# An antibody Fv against a bacterial iron-only hydrogenase system regulator

The starting design is an antibody Fv, with VH and VL chains, modelled against a bacterial iron-only hydrogenase system regulator, or possibly one domain of it.

Target: MDSRVSVISIIIKDEEAAGTVNELLHEFRQYIVGRMGIPYRERKVSIISVVLDAPGDVTSSLSGKLGMIDGVSAKTLTAKM

Starting design: VH: QVQLQESGPGLVKPSETLSLTCSVSGGSVSDFSRTWIRQPPGKGLEWVGYIISSGSTNYNPSLKSRITISVAPSKNHFSLELTSMTAADTAVYYCARLSLKYGRFVSYWGQGTLVTVSS VL: DIVMTQSPVSLPVTPGEPASISCNSSQSLVLSGGLTYLDWYLQKPGQSPKLMIYLASKRYFGVPDRFSGSGSGTDFTLKISRVEAEDVGVYYCMQLDQAPLTFGPGTRVDIK

Modelled complex:
């Protein structure tokens, strides 16, 4: 399977979901090129951007699993390379 | 607890569009993923698709061009539209919350509604 | 797509005896590298499916401890240590590792 570079933008609206998001990202750590996290207390959200280099089915699996977490929004942008 | 209830027509003519609504009570429709699953009479379960909290959708490829799943937050509903119905689409349709909360799965299903396509 | 299979198709049981149901996936469900996203559902006659086991081995709340799940990769098992009359129905495995989400064809458990 050909790997592609993707960015997943994650907004955590429920503070109690942060642990679940981090566990999920840890499961996929071998594909993560980099990540940035901002706890934005003024709006009571946490924002995570994750860069992946992974086959499409792996990226889709992570995106779908993130989307199944209550209180979490995630969107994926895949680079055309 | 969150409760889900399907509603819509029990009979659909061939080539017409099925429209089903899932009414949510005991919680906000916007707080969890929203899934449709169907079961032809006497047969197994088939995932139709879902719409996640961000608004992104994922549809069963075998039905993909015919499916629209949407949310009406003002009415606390989510919906399924399935175009170009045929006899093969006769099934019990379930709406469901299949989501992860505090590291545990949450699985709530509606009672199901039978949709028959008259041939 | 990940194809799920189950065996047996039908499992007649005697109350008090153990029962075992197998589920197999066409691809490893550990592609994600950690947790095994496999559920077991029970659909009793005339009812919607109810979650019994999630993440291959964790019991859903309210599920009796006579139910257990095991397995990883492609081979999974649901066991009932002592079957009771209320356990009758069709058991489905379902993978949630990647879309499309897919179910096994079901195993009917009935009392002899």
């Amino acid at each position: 399977m050909d790997s592609r570079v993707s960015v997943i933008s994650i907004i955590i609206k429920d503070e109690e979901a942060a642990g679940t998001v981090n566990e999920l990202l840890h499961e996929f750590r071998q594909y993560i090129v980099g990540r940035m996290g901002i706890p934005y207390r003024e709006r009571k959200v946490s924002i995570i951007s994750v860069v992946l280099d992974a086959p499409g089915d792996v990226t889709s699996s992570l995106s779908g699993k993130l989307g199944m977490i209550d209180g979490v929004s995630a969107k994926t942008l895949t680079a055309k390379m | 607890q969150v409760q889900l209830q399907e509603s819509g027509p029990g009979l659909v003519k061939p080539s017409e569009t099925l429209s089903l609504t899932c009414s949510v009570s005991g919680g906000s429709v916007s707080d969890f993923s929203r899934t449709w699953i169907r079961q032809p009479p006497g047969k197994g379960l088939e995932w139709v698709g879902y719409i996640i909290s961000s608004g992104s959708t994922n549809y069963n490829p075998s039905l993909k061009s015919r499916i629209t799943i949407s949310v009406a937050p003002s009415k606390n509903h989510f919906s399924l539209e399935l175009t170009s119905m045929t006899a093969a689409d006769t099934a019990v349709y379930y709406c469901a919350r299949l989501s992860l909360k505090y590291g545990r799965f949450v699985s709530y299903w509606g009672q199901g509604t039978l949709v028959t396509v008259s041939s | 797509d990940i194809v799920m299979t189950q065996s047996p198709v039908s499992l007649p049981v005697t109350p008090g005896e153990p029962a075992s149901i197998s589920c197999n996936s066409s691809q490893s469900l550990v592609l994600s590298g950690g947790l095994t996203y496999l559920d077991w559902y029970l659909q009793k006659p005339g009812q919607s499916p109810k979650l019994m086991i999630y993440l291959a081995s964790k019991r859903y709340f309210g599920v009796p401890d006579r139910f257990s799940g095991s397995g990883s990769g492609t081979d999974f098992t649901l066991k009932i240590s002592r079957v009771e009359a209320e356990d009758v129905g069709v058991y489905y495995c379902m993978q949630l590792d990647q879309a499309p989400l897919t179910f096994g064809p079901g195993t009917r458990v009935d009392i002899k």

Numbering is sequential along each chain, and binder residues carry the label VH or VL. In VH, CDR-H2 lies along the target's strand from Val72 to Lys75, while CDR-H3 meets the loop around Asp70 and reaches helical Glu16 and Thr20. VL rests against the target's helices, including Phe28, Val58 and Lys65.

All structures and outcomes here are computed, and none has been confirmed by experiment.

## VH Ser53 to Pro

VH Ser53, in CDR-H2, hydrogen-bonds to the backbone of target Val72. Would proline hurt binding?

Yes, it is predicted to hurt badly, and no reliable pose emerges. Proline's ring restricts the backbone and may distort this loop.

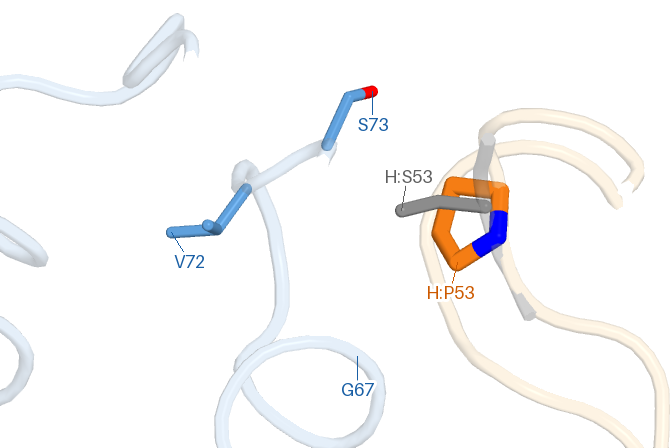
VH Ser53 (gray) to Pro (orange), laid onto the earlier pose beside target Gly67, Val72 and Ser73 (blue). Throughout, dashed lines are the polar contacts of just the one model drawn; the text follows the consensus of the predictions, so the two can differ.

## VH Gly103 to His

The backbone of VH Gly103, in CDR-H3, hydrogen-bonds to target Thr20. What happens when the binder carries histidine here?

Predicted binding deteriorates, and the pose becomes uncertain. The loop may need glycine's small size or flexibility to approach the helix.

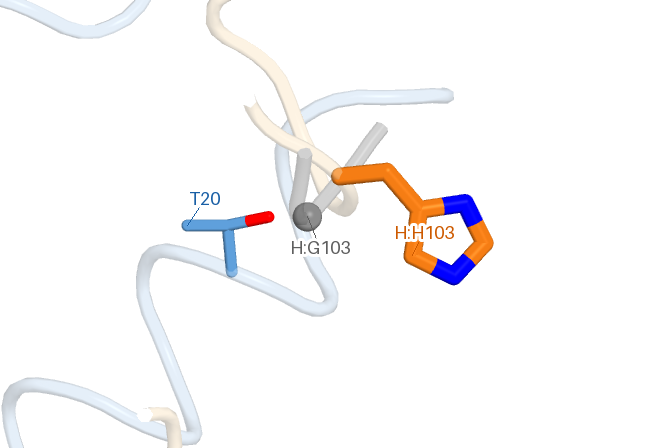
VH Gly103 to His, with target Thr20.

## VH Leu100 to His

VH Leu100, in CDR-H3, rests on target Ile69 and makes backbone-to-backbone hydrogen bonds with Met68 and Asp70. Does histidine raise, lower or preserve binding?

It lowers predicted binding, leaving no dependable pose. A polar ring probably suits this hydrophobic spot poorly.

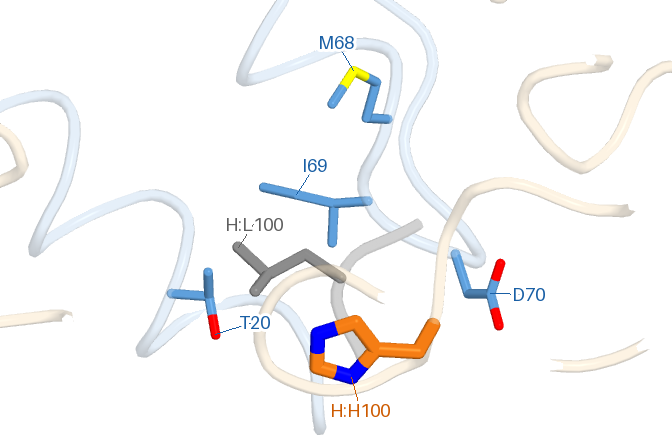
VH Leu100 to His, with target Thr20, Met68, Ile69 and Asp70.

## VL Leu35 to Lys

VL Leu35, in CDR-L1, only grazes target Glu27. What is the impact of lysine on binding strength?

Predicted strength increases, and this mutant becomes the best design so far. Lysine lies against Glu27 and forms a salt bridge with target Glu23. A long, positive side chain seems well matched to this acidic helix face.

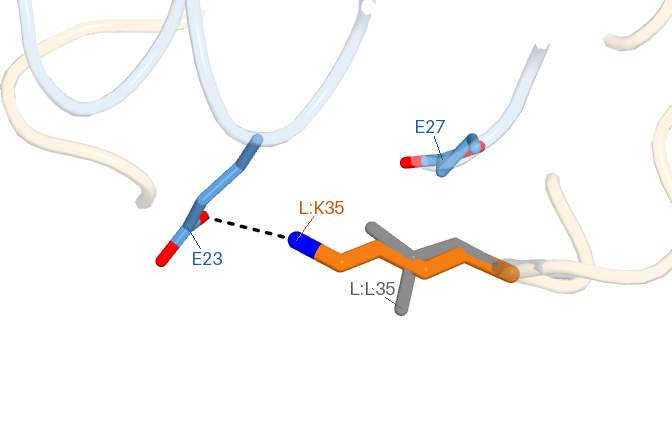
VL Leu35 to Lys, with target Glu23 and Glu27.

## VH Tyr102 to Asp

VH Tyr102, in CDR-H3, leans on target Glu16 and hydrogen-bonds to it. Is aspartate good or bad for binding?

Neither, the prediction says, and it is not kept. Aspartate only brushes Glu16 and Thr20, so the tyrosine's contacts apparently contribute little.

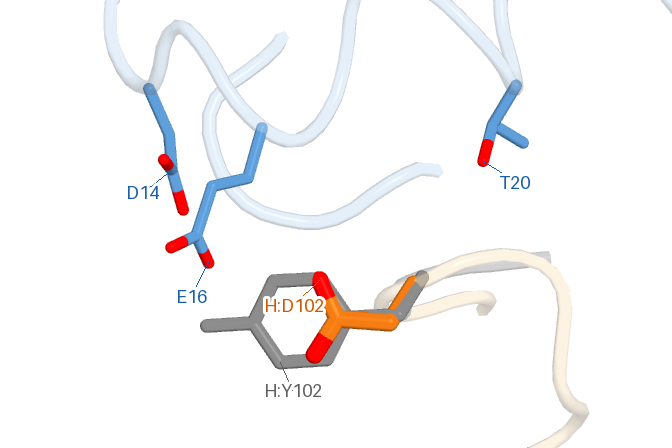
VH Tyr102 to Asp, with target Asp14, Glu16 and Thr20.

## VH Arg97 to Thr

VH Arg97, in CDR-H3, forms a salt bridge with target Asp70. Would threonine weaken the binder's hold?

Yes, the predicted loss is large. Threonine makes no lasting target contact, VH Ser99 loses its hydrogen bond to Asp70, and the negative VH Asp31 ends up near that same acid. VH Lys101 gains a salt bridge to Asp70 but apparently cannot stand in for arginine.

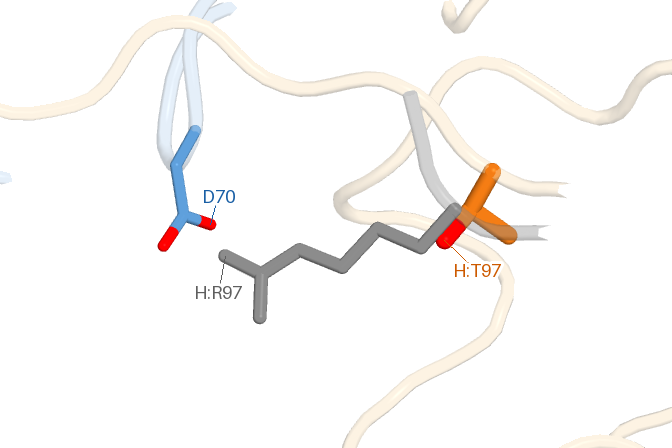
VH Arg97 to Thr, with target Asp70.

## VL Lys35 to Ile

VL Lys35 pairs with target Glu23 and lies against Glu27. What happens to binding with isoleucine?

It is expected to deteriorate, so lysine stays. Isoleucine still touches Glu27, but the salt bridge goes, as does a hydrogen bond from VL Tyr37 to Glu27. With leucine and isoleucine both trailing lysine, charge looks like the useful feature.

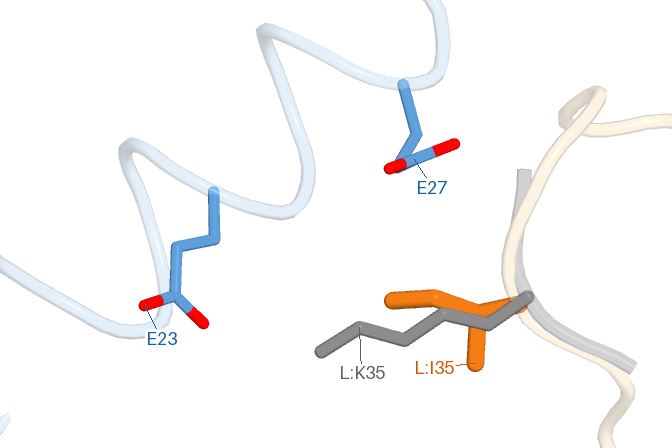
VL Lys35 to Ile, with target Glu23 and Glu27.

## VH Arg97 to Asp

Consider reversing the charge of VH Arg97, the salt-bridge partner of target Asp70. Does aspartate raise, lower or preserve binding?

It lowers predicted binding sharply, and the model finds no convincing pose. As with threonine, the bridging charge is gone, and here two acids may also repel.

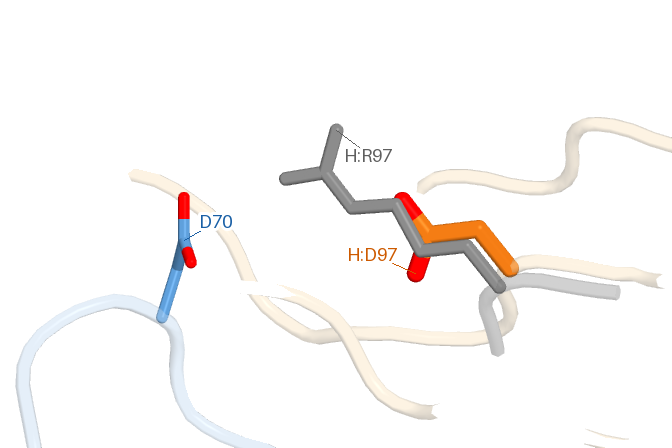
VH Arg97 to Asp, with target Asp70.

## VL Ser32 to Asp

VL Ser32, in CDR-L1, touches target Glu27 and Phe28, and its backbone hydrogen-bonds to Gln30. How does aspartate affect binding strength?

Predicted strength is about the same, so serine stays. Aspartate trades those contacts for a salt bridge with target Arg29. VL Lys35 gains a backbone hydrogen bond to Glu27 and VL Leu96 contacts Met68, while VL Tyr37 loses its bond to Glu27. Gains and losses may cancel.

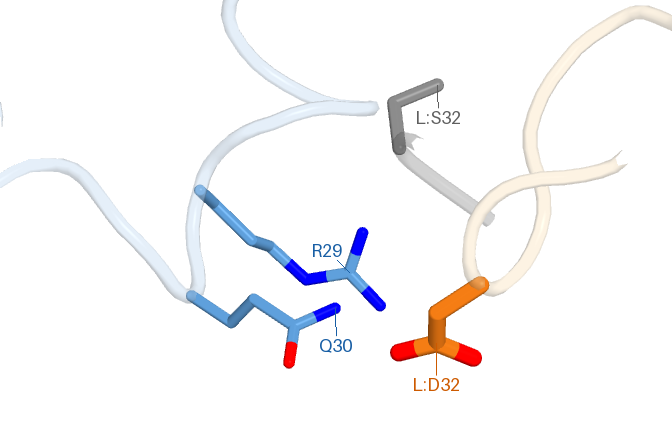
VL Ser32 to Asp, with the old binder laid onto the new pose beside target Arg29 and Gln30.

## VH Leu100 to Ala

VH Leu100 sits against target Ile69, its backbone bonded to Met68 and Asp70. Is alanine good or bad for binding?

Bad, according to the model. Alanine touches Met68 and Ile69 and keeps the bond to Asp70, but the pose shifts. VH Ser33, Ile52 and Leu98 gain contacts with Met68, while VH Ser54 loses its bond to Ala74, and VL Lys35 and Tyr37 lose contacts with Glu27. Taken with histidine, this suggests that leucine's size and hydrophobicity help seat the binder.

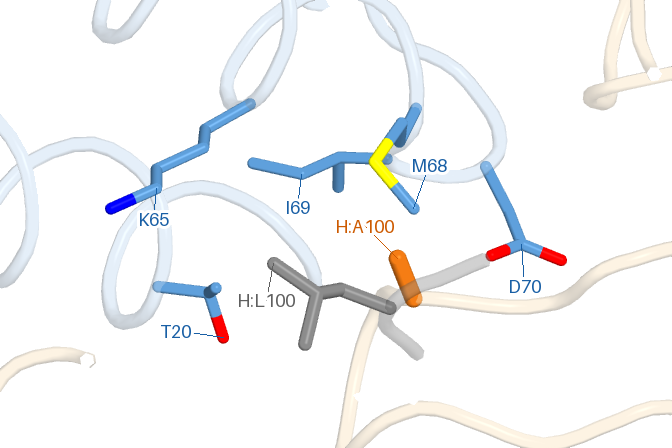
VH Leu100 to Ala, with target Thr20, Lys65, Met68, Ile69 and Asp70.

## VH Ser99 to Pro

VH Ser99, in CDR-H3, hydrogen-bonds to target Asp70. Would proline hurt binding?

Yes, severely in the prediction, with no trustworthy pose. Proline cannot donate a hydrogen bond and may also bend the backbone that neighbouring VH Leu100 presents to the target.

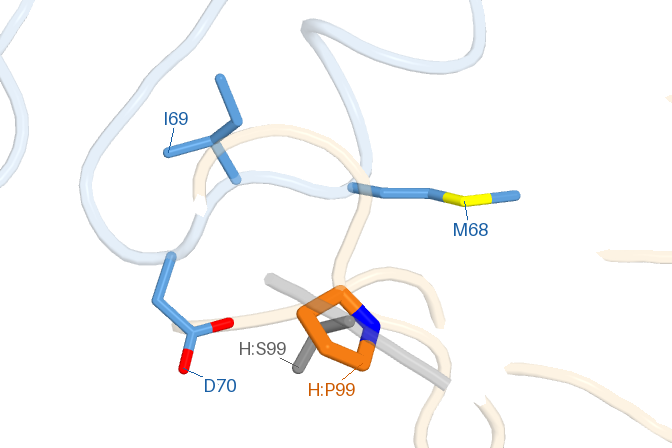
VH Ser99 to Pro, laid onto the earlier pose beside target Met68, Ile69 and Asp70.

## VL Tyr37 to Met

VL Tyr37, in CDR-L1, lies against target Glu27 and Lys65 and hydrogen-bonds to Glu27. What becomes of binding with methionine?

Predicted binding deteriorates greatly, and the pose is unresolved. The VL Asp32 mutant loses the same hydrogen bond at no net cost, so the rigid ring spanning two helices may matter more than the hydroxyl.

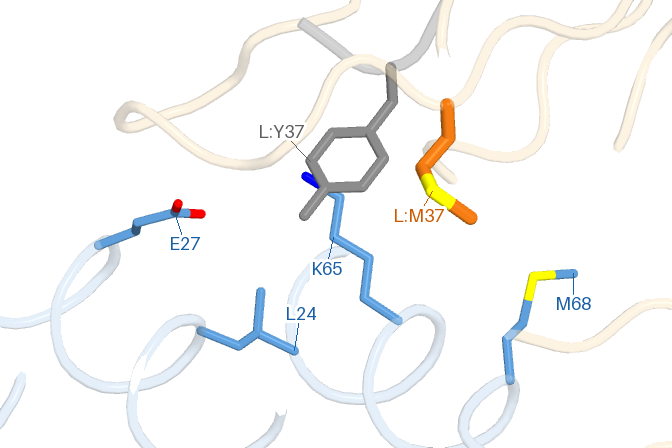
VL Tyr37 to Met, with target Leu24, Glu27, Lys65 and Met68.

## VH Phe32 to His

VH Phe32, in CDR-H1, makes only glancing contact with target Asp70. Does histidine raise, lower or preserve binding?

It preserves predicted binding and is not adopted. Histidine is just as marginal a contact, which probably explains why either ring serves.

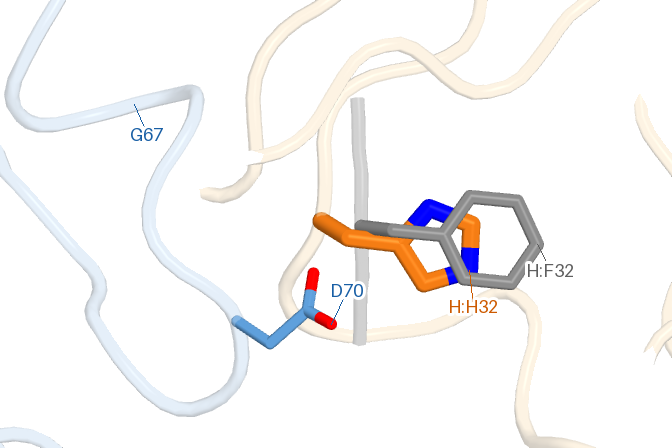
VH Phe32 to His, with target Gly67 and Asp70.

## VH Gly103 to Gln

VH Gly103 offers target Thr20 a backbone hydrogen bond. What does glutamine do to binding strength?

Predicted strength falls steeply. The binder adopts a different pose, in which glutamine has no consistent target contact. Both a ring and a flexible chain fare worse than glycine, suggesting that the loop does best without a side chain here.

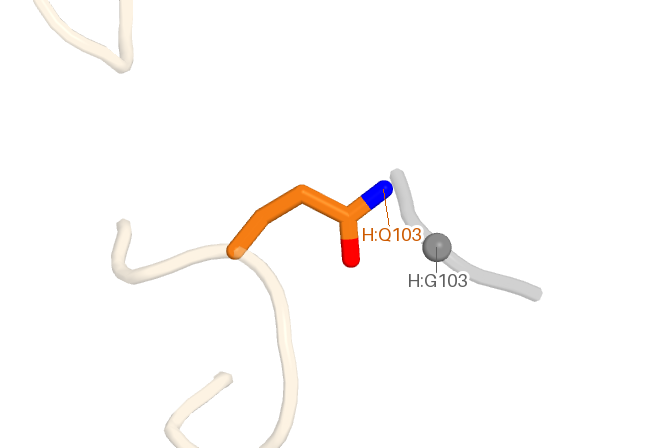
VH Gly103 to Gln, with the old binder laid onto the new pose and no target residue near enough to draw.

## VH Ile52 to Leu

VH Ile52, in CDR-H2, rests against target Gly67. Is leucine good or bad for binding?

Very good in the prediction, and this mutant becomes the best design so far. Leucine also rests on Gly67, and VH Ser53 loses its hydrogen bond to Val72, so the contacts do not explain the gain. Branching farther from the backbone may simply fit the helix better.

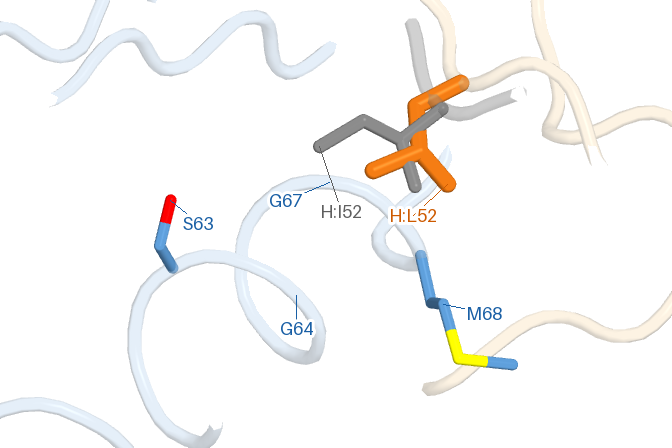
VH Ile52 to Leu, with target Ser63, Gly64, Gly67 and Met68.

## VH Asp31 to Glu

VH Asp31, in CDR-H1, shares a backbone-to-backbone hydrogen bond with target Gly71. Would glutamate hurt binding?

No real effect is predicted, and aspartate stays. The bond persists, presumably because it uses neither side chain.

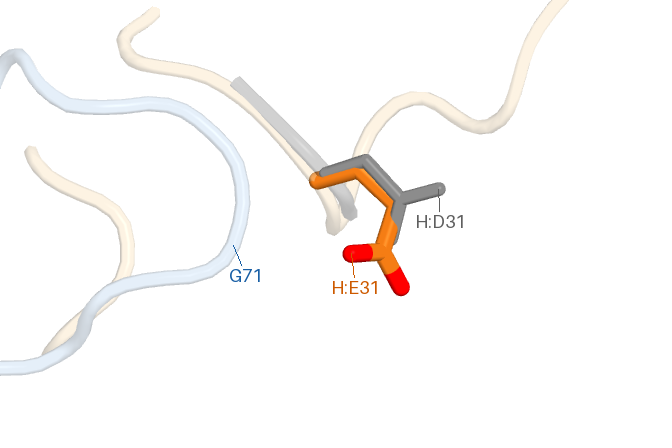
VH Asp31 to Glu, with target Gly71.

## VH Ser53 to Ile

VH Ser53 now only skims target Gly67, Val72 and Ser73. What happens to binding with isoleucine?

Predicted binding improves, making this the best design so far. Isoleucine nestles against target Asp70, Gly71, Val72 and Ser73. It probably fills space that serine leaves open, without proline's constraint on the backbone.

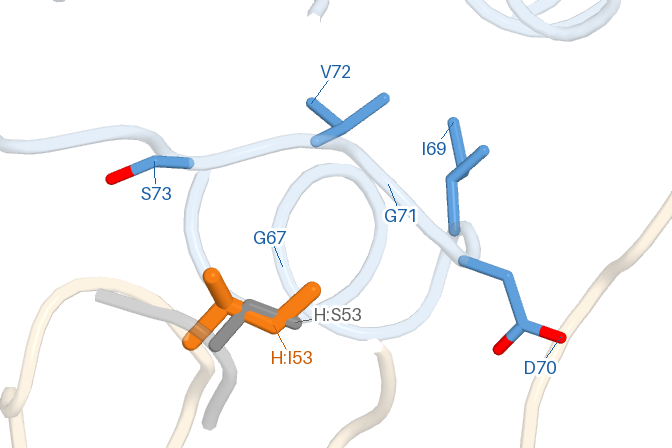
VH Ser53 to Ile, with target Gly67 and Ile69 through Ser73.

## VH Phe105 to Trp

VH Phe105, in CDR-H3, just reaches target Met68. Does tryptophan raise, lower or preserve binding?

Predicted binding is preserved, so phenylalanine stays. Tryptophan and VH Ser33 both settle against Met68, but the added contact brings no clear benefit.

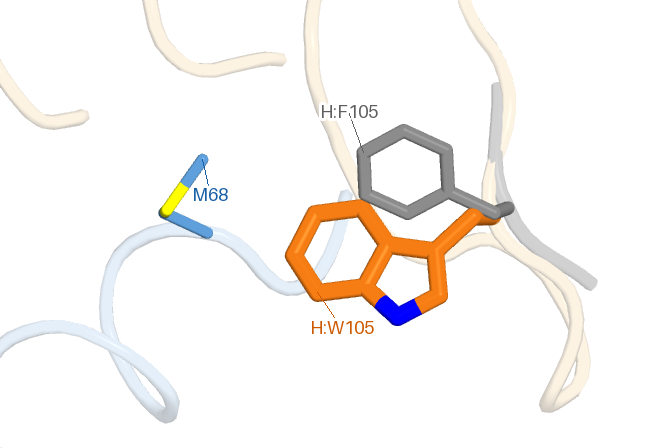
VH Phe105 to Trp, with target Met68.

## The resulting design

The best design overall carries three substitutions: VL Leu35 to Lys, VH Ile52 to Leu and VH Ser53 to Ile. It is predicted to bind far better than the start, with a confidently modelled interface.

Final design: VH: QVQLQESGPGLVKPSETLSLTCSVSGGSVSDFSRTWIRQPPGKGLEWVGYILISGSTNYNPSLKSRITISVAPSKNHFSLELTSMTAADTAVYYCARLSLKYGRFVSYWGQGTLVTVSS VL: DIVMTQSPVSLPVTPGEPASISCNSSQSLVLSGGKTYLDWYLQKPGQSPKLMIYLASKRYFGVPDRFSGSGSGTDFTLKISRVEAEDVGVYYCMQLDQAPLTFGPGTRVDIK

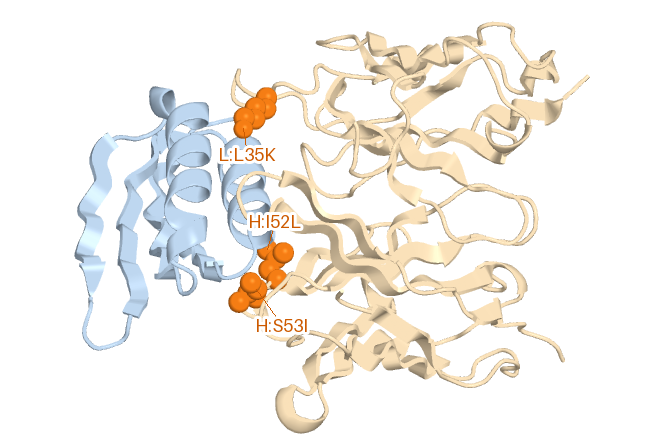
The final complex, with the target pale blue, the binder pale orange and the side chains that differ from the start as orange spheres.

## What this target wants

The predictions favor a CDR-H3 fitted closely to target Met68 through Asp70. That means a positive arginine at VH 97 and a hydrogen-bonding serine at VH 99 for Asp70, a sizeable hydrophobic leucine at VH 100, and glycine at VH 103 beside Thr20.

In CDR-H2 they favor aliphatic side chains of the right shape: leucine at VH 52 over target Gly67, and isoleucine at VH 53 along Asp70 to Ser73. In CDR-L1 they favor a positive lysine at VL 35 facing target Glu23 and Glu27, and an aromatic tyrosine at VL 37 between Glu27 and Lys65.

They disfavor proline at VH 53 or 99, loss of positive charge at VH 97 or VL 35, a small or polar residue at VH 100, added bulk at VH 103 and methionine at VL 37. VH 31, 32, 102 and 105 and VL 32 each tolerate the one substitution tried, and an extra contact alone does not ensure better predicted binding.